# Reading an antibody interface with a CUE domain-containing protein

The target, a CUE domain-containing protein from Micromonosporaceae (possibly just one domain): MNRSVTDDAEAESQVPDAEDGALIEILSVLRQHFPEVDDATVVEHVNDIHKRYAAAPVRDFVPLLVEREARATLTRLTGETVPAPDQRAE

The starting antibody Fv, numbered sequentially along VH and along VL: VH: EVQLVESGAEVKKPGSSVKVSCMASGGTLRNYAISWVRQAPGQGLEWMGGIIPAIDMTNYAQKFQGRVTITADASTSTVYMELSSLRSEDTAVYYCARGPPGSRGFFAFHILGVWGQGTTVTVSS VL: QSALTQPASLSGSPGQSITISCSGSSSDIGGYDDVSWYQQHPGKAPKLIIYDVSKRPSGVSDRLSGSKSGTTASLTISGLQAEDEADYYCSSRLSSFSAVFGGGTKLTVL

All structures and binding outcomes here come from computed predictions, not measurements.

## The third loops of VL and VH

Would VL phenylalanine 97 to arginine be a gain or a loss for binding? A predicted loss. In CDR-L3, Phe97 rests against the target's Ala40 and Val43. The variant cannot be placed reliably, but a charged side chain probably suits this nonpolar patch poorly.

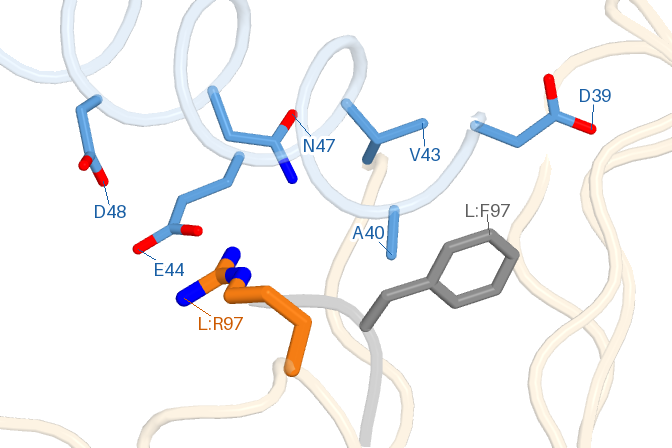
VL phenylalanine 97 to arginine, overlaid on the earlier pose near target Ala40 and Val43, with the old side chain gray, the new orange and target residues blue. Throughout, dashed lines are the polar contacts of just the one model drawn; only those that persist from model to model count as bonds in the text.

Is VH arginine 104 to asparagine better, worse or a tie? Worse, by prediction. This CDR-H3 arginine forms a salt bridge with the target's Asp8, despite lying near its Arg3. The new pose is uncertain, though losing a positive charge beside an acidic stretch is a plausible cause.

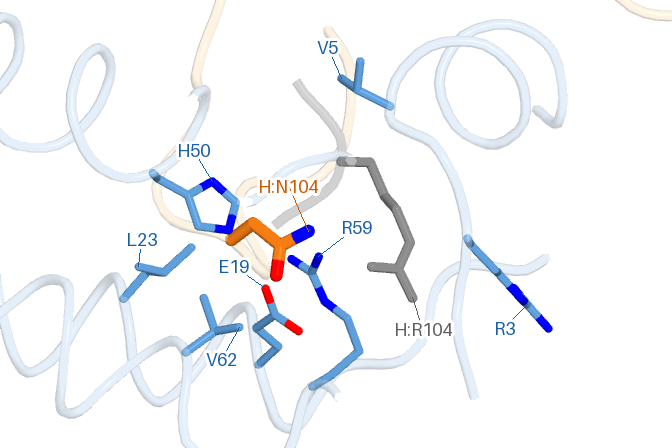
VH arginine 104 to asparagine, overlaid on the earlier pose near target Arg3, Glu19 and His50.

Is the interaction likely to be reinforced by VL serine 96 to tyrosine? No, it is likely undermined. Ser96 sits against the target's Glu44. A ring may be too bulky here, although no dependable pose emerges to confirm it.

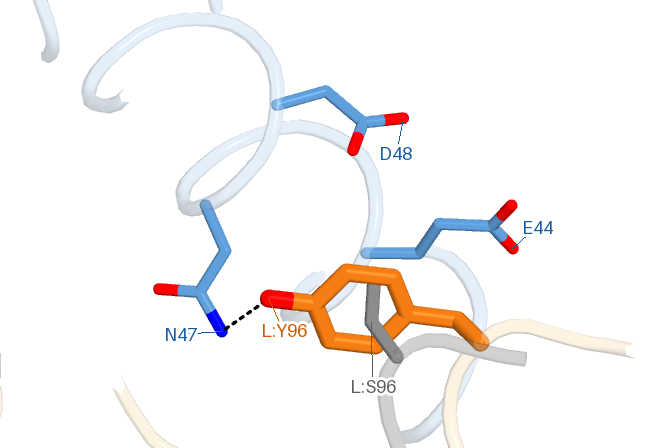
VL serine 96 to tyrosine, near target Glu44, Asn47 and Asp48.

Does VL serine 96 to leucine give a better binder than the baseline, the best design so far? No, a far poorer one is predicted, again without a trustworthy pose. Two larger side chains have now fared badly, suggesting little room beside the target's Glu44.

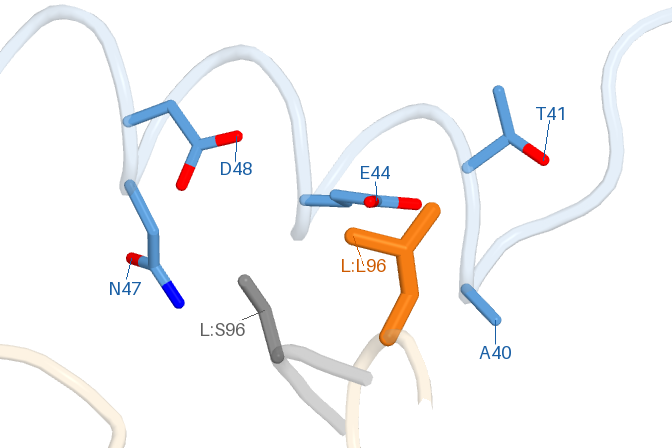
VL serine 96 to leucine, overlaid on the earlier pose near target Glu44 and Asn47.

## Loops around the target's Asp20 and Ile24

Do VH isoleucine 55 to leucine, VL aspartate 52 to glutamine and VL arginine 56 to lysine together make the association less stable? No, predicted stability is about the same. In CDR-H2, Leu55 keeps isoleucine's contacts with the target's Leu27, Ser28 and Arg31 and adds Ile24. Neither VL position touches the target steadily, before or after. The pose shifts, breaking VL Asp34's salt bridge to the target's Lys51. The starting design remains the baseline.

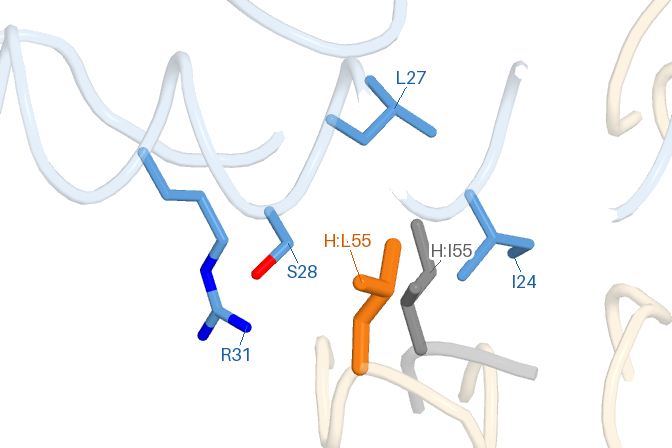
VH isoleucine 55 to leucine, with target Ile24, Leu27, Ser28 and Arg31.

Would VH asparagine 31 to isoleucine, VH serine 103 to glycine and VL serine 96 to glycine together be a gain or a loss? A predicted gain, and all three enter the baseline. VH position 31, in CDR-H1, moves from the target's Ile24 to its Pro16. Gly103 gives up serine's contact with target Glu19 and side-chain hydrogen bond to Asp20, but keeps the backbone bond to Asp20. Gly96 makes a backbone hydrogen bond to target Glu44.

In the shifted pose, VH Arg104 pairs with target Asp17 and VL Arg93 with target Glu44. The glycines may let the loops settle closer, but this step cannot apportion credit.

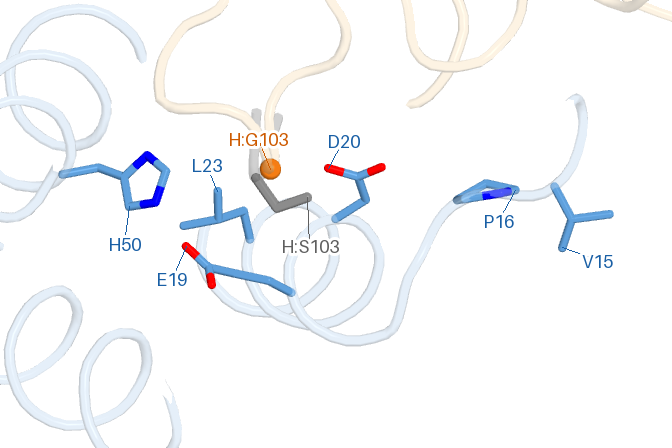
VH serine 103 to glycine, near target Glu19 and Asp20.

Is VH isoleucine 31 back to asparagine better, worse or a tie? Worse, by prediction. Isoleucine leans on the target's Pro16, whereas asparagine only grazes its Ile24. The pose shifts, and CDR-H3 loses contacts with target His50 and Lys51. This reversal shows that Ile31 contributes, probably through nonpolar packing.

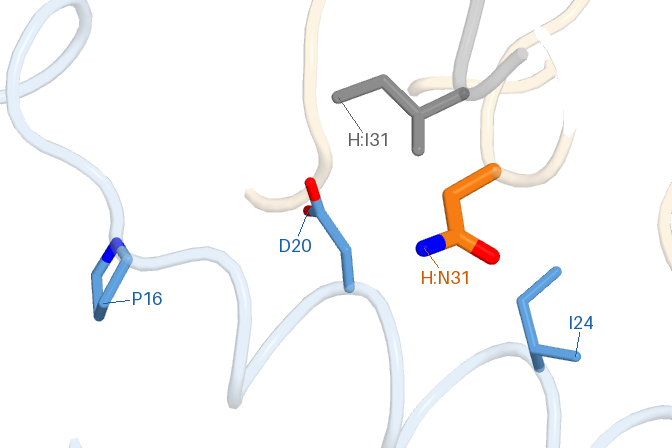
VH isoleucine 31 to asparagine, with target Pro16, Asp20 and Ile24.

## Along the target's helix from Asp39 to Lys51

Is the interaction likely to be reinforced by VL aspartate 33 to tyrosine? No, it is likely undermined severely. In CDR-L1, Asp33 makes a backbone hydrogen bond with the target's Lys51, which tyrosine merely brushes. The binder shifts, losing VH contacts with target Ile24, His50 and Lys51. A small acid presumably suits the lysine's surroundings better than a large ring.

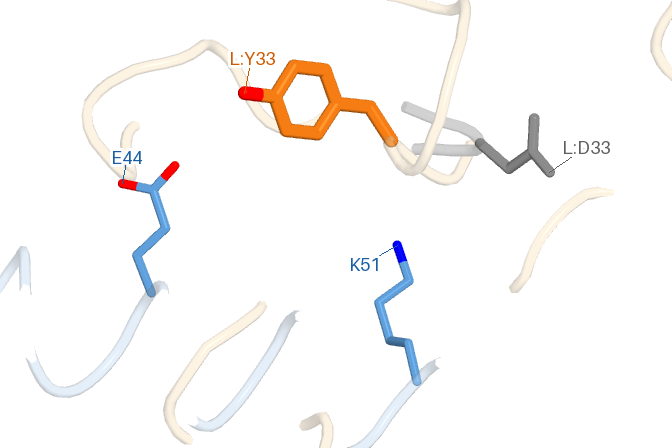
VL aspartate 33 to tyrosine, near target Glu44 and Lys51.

Does VH methionine 57 to isoleucine give a better binder? No, the two are predicted to be on par, and methionine stays. This CDR-H2 position keeps the target's Asp39 and trades Ala40 for Arg31 and Val43, while VH Asn59 picks up Ala40. Either hydrophobic side chain seems to serve.

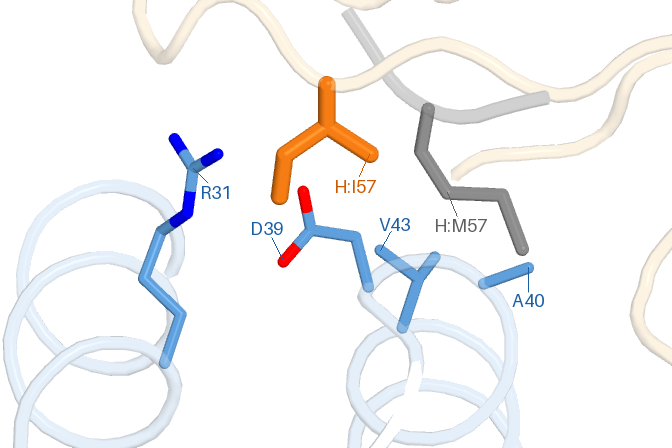
VH methionine 57 to isoleucine, with target Arg31, Asp39, Ala40 and Val43.

Does VL arginine 93 to tyrosine make the association less stable? Yes, far less stable in the prediction. This CDR-L3 arginine forms salt bridges with the target's Glu44 and Asp48, while tyrosine offers one hydrogen bond, to Asn47. The pose shifts, and VH Arg104 loses target Asp17. New packing by VH Phe106 apparently cannot make up for the missing charge pairs.

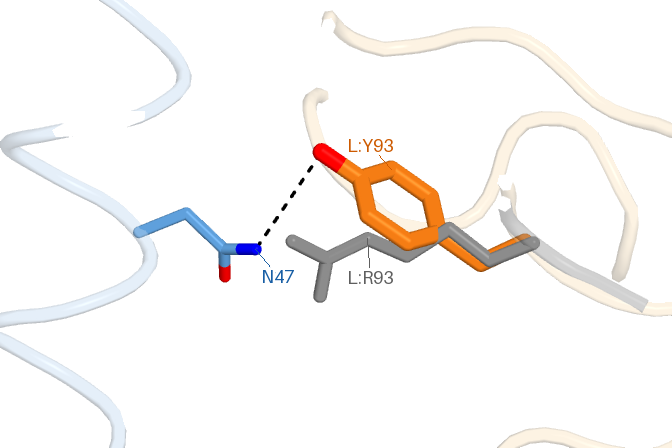
VL arginine 93 to tyrosine near target Asn47, with the old binder overlaid on the new pose.

Would VH aspartate 56 to asparagine, VL tyrosine 32 to phenylalanine and VL arginine 93 to glutamine together be a gain or a loss? A predicted loss. VH position 56 only skims the target either way, and Phe32 loses tyrosine's faint contact with target Glu44 and Asp48. Gln93 makes no steady contact, and the shifted pose drops bonds to target Asp17 and Lys51. Removing arginine is the likeliest cause, although it is not isolated here.

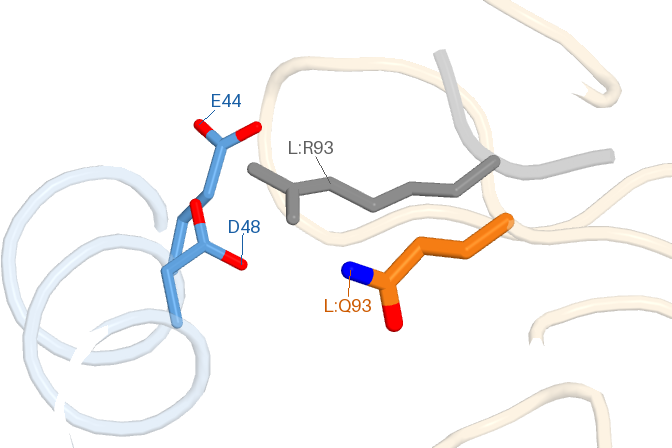
VL arginine 93 to glutamine, near target Glu44 and Asp48.

## The target's acidic N-terminal stretch

Taken together, are VH glycine 26 to aspartate, VH glycine 103 to asparagine and VL serine 95 to aspartate better, worse or a tie? Far worse, by prediction. Asp26 loses glycine's backbone hydrogen bond to the target's Gln14, and Asp95 loses serine's light touch on its Glu44. Asn103 keeps the backbone bond to target Asp20, but the pose shifts and CDR-H3 loses contacts with target Asp17, His50 and Lys51. The added acids may be repelled by this acidic target, though no single replacement can be blamed.

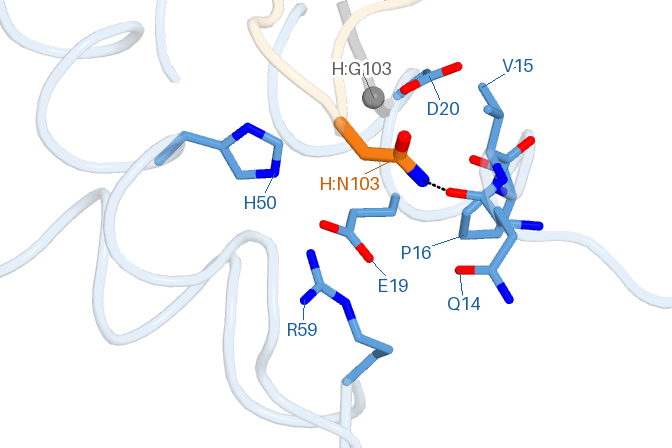
VH glycine 103 to asparagine, near target Gln14, Glu19 and Asp20.

Is the interaction likely to be reinforced by VH arginine 104 to tyrosine? No, it is likely undermined. The salt bridge to the target's Asp17 gives way to glancing contacts with its Arg3, Val5 and His50. Both neutral replacements at this position fare worse, which points to the charge.

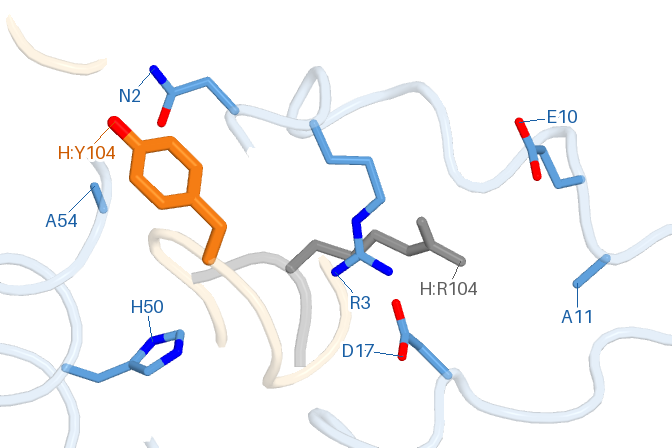
VH arginine 104 to tyrosine, near target Arg3, Asp17 and His50.

## Loops facing the target's Glu44 and Asn47

Does VL glycine 96 to tyrosine give a better binder? No, a far poorer one is predicted. Glycine's backbone bonds to the target's Glu44, while the variant has no reliable pose. As before, crowding is a reasonable inference.

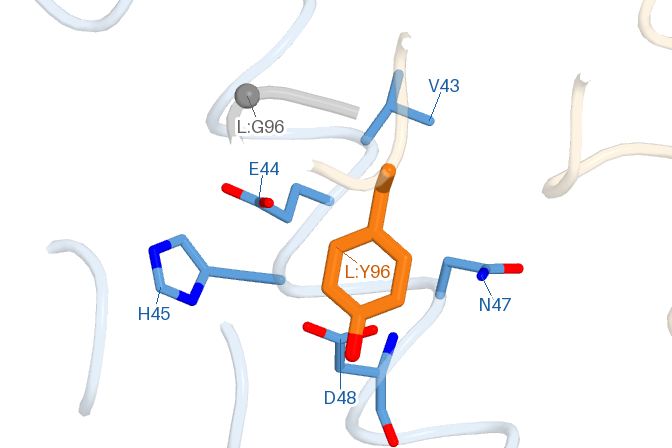
VL glycine 96 to tyrosine, overlaid on the earlier pose near target Glu44 and Asn47.

Does VL phenylalanine 97 to tryptophan make the association less stable? No, it is predicted to become more stable, and tryptophan joins the baseline. Phenylalanine lies against the target's Val43, Glu44 and Asn47. Tryptophan covers Ala40 and Val43 and keeps the backbone bond to Glu44. As the pose shifts, CDR-H2 gains contacts with target Leu27 and Arg31, while VL loses two bonds to target Lys51. The broader ring probably fits the nonpolar patch better.

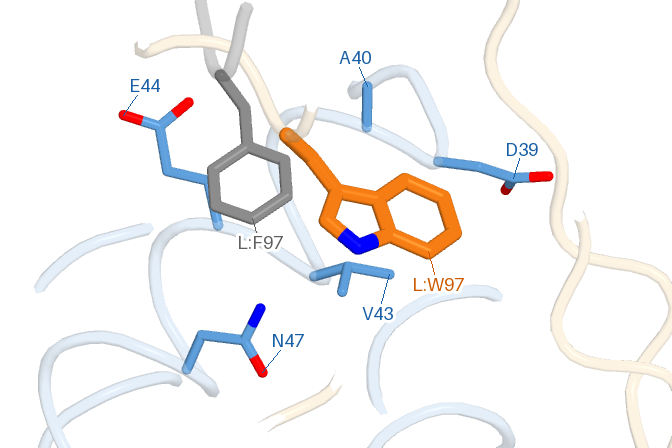
VL phenylalanine 97 to tryptophan, with target Ala40, Val43 and Glu44.

Would VH phenylalanine 106 to asparagine be a gain or a loss? A predicted gain, and it is kept. Asparagine preserves the packing against the target's Asn47 and Lys51, adding a backbone hydrogen bond to Asn47 and a hydrogen bond to His50. This polar site seems to reward an amide over a ring.

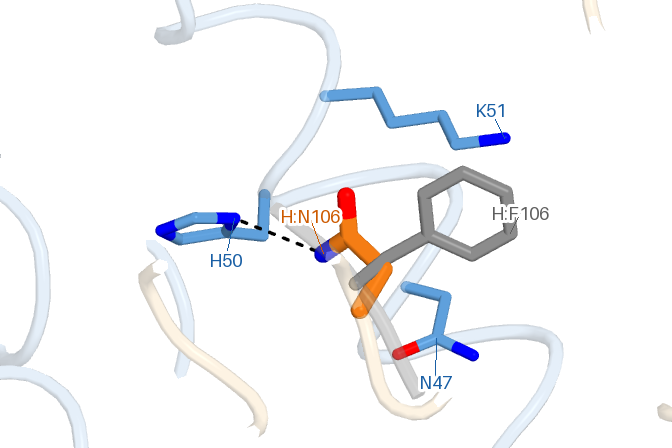
VH phenylalanine 106 to asparagine, with target Asn47, His50 and Lys51.

## What this target wants

The best design carries VH Ile31, Gly103 and Asn106 with VL Gly96 and Trp97. It is predicted to bind far better than the start, with a confidently modelled interface.

Its sequence: VH: EVQLVESGAEVKKPGSSVKVSCMASGGTLRIYAISWVRQAPGQGLEWMGGIIPAIDMTNYAQKFQGRVTITADASTSTVYMELSSLRSEDTAVYYCARGPPGGRGNFAFHILGVWGQGTTVTVSS VL: QSALTQPASLSGSPGQSITISCSGSSSDIGGYDDVSWYQQHPGKAPKLIIYDVSKRPSGVSDRLSGSKSGTTASLTISGLQAEDEADYYCSSRLSGWSAVFGGGTKLTVL

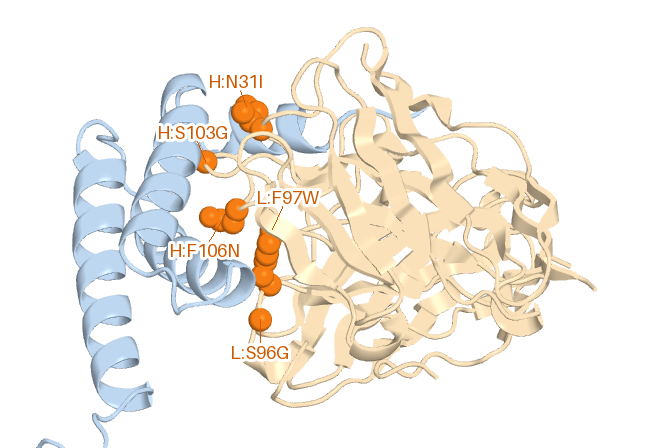
The final complex, with the target pale blue, the binder pale orange and side chains that differ from the start as orange spheres.

The predictions favor hydrophobic side chains at VH 31, 55, 57 and 107, which in the final pose cover the target's Ile24 and Leu27, and a large aromatic at VL 97 over its Ala40 and Val43. They favor arginine at VH 104, finally paired with target Glu10 and Asp20, and at VL 93, paired with target Asp48.

Near the target's Asn47, His50 and Lys51, they prefer a hydrogen-bonding amide at VH 106 and aspartate at VL 33, with VL Asp34 supplying a salt bridge to Lys51. Glycines at VH 103 and VL 96 make backbone bonds to target Asp20 and Glu44, though neither glycine's benefit is isolated.

The predictions argue against bulk at VL 96, tyrosine at VL 33, arginine at VL 97, neutral replacements for the arginines at VH 104 and VL 93 and, more tentatively, extra acids facing this acidic target.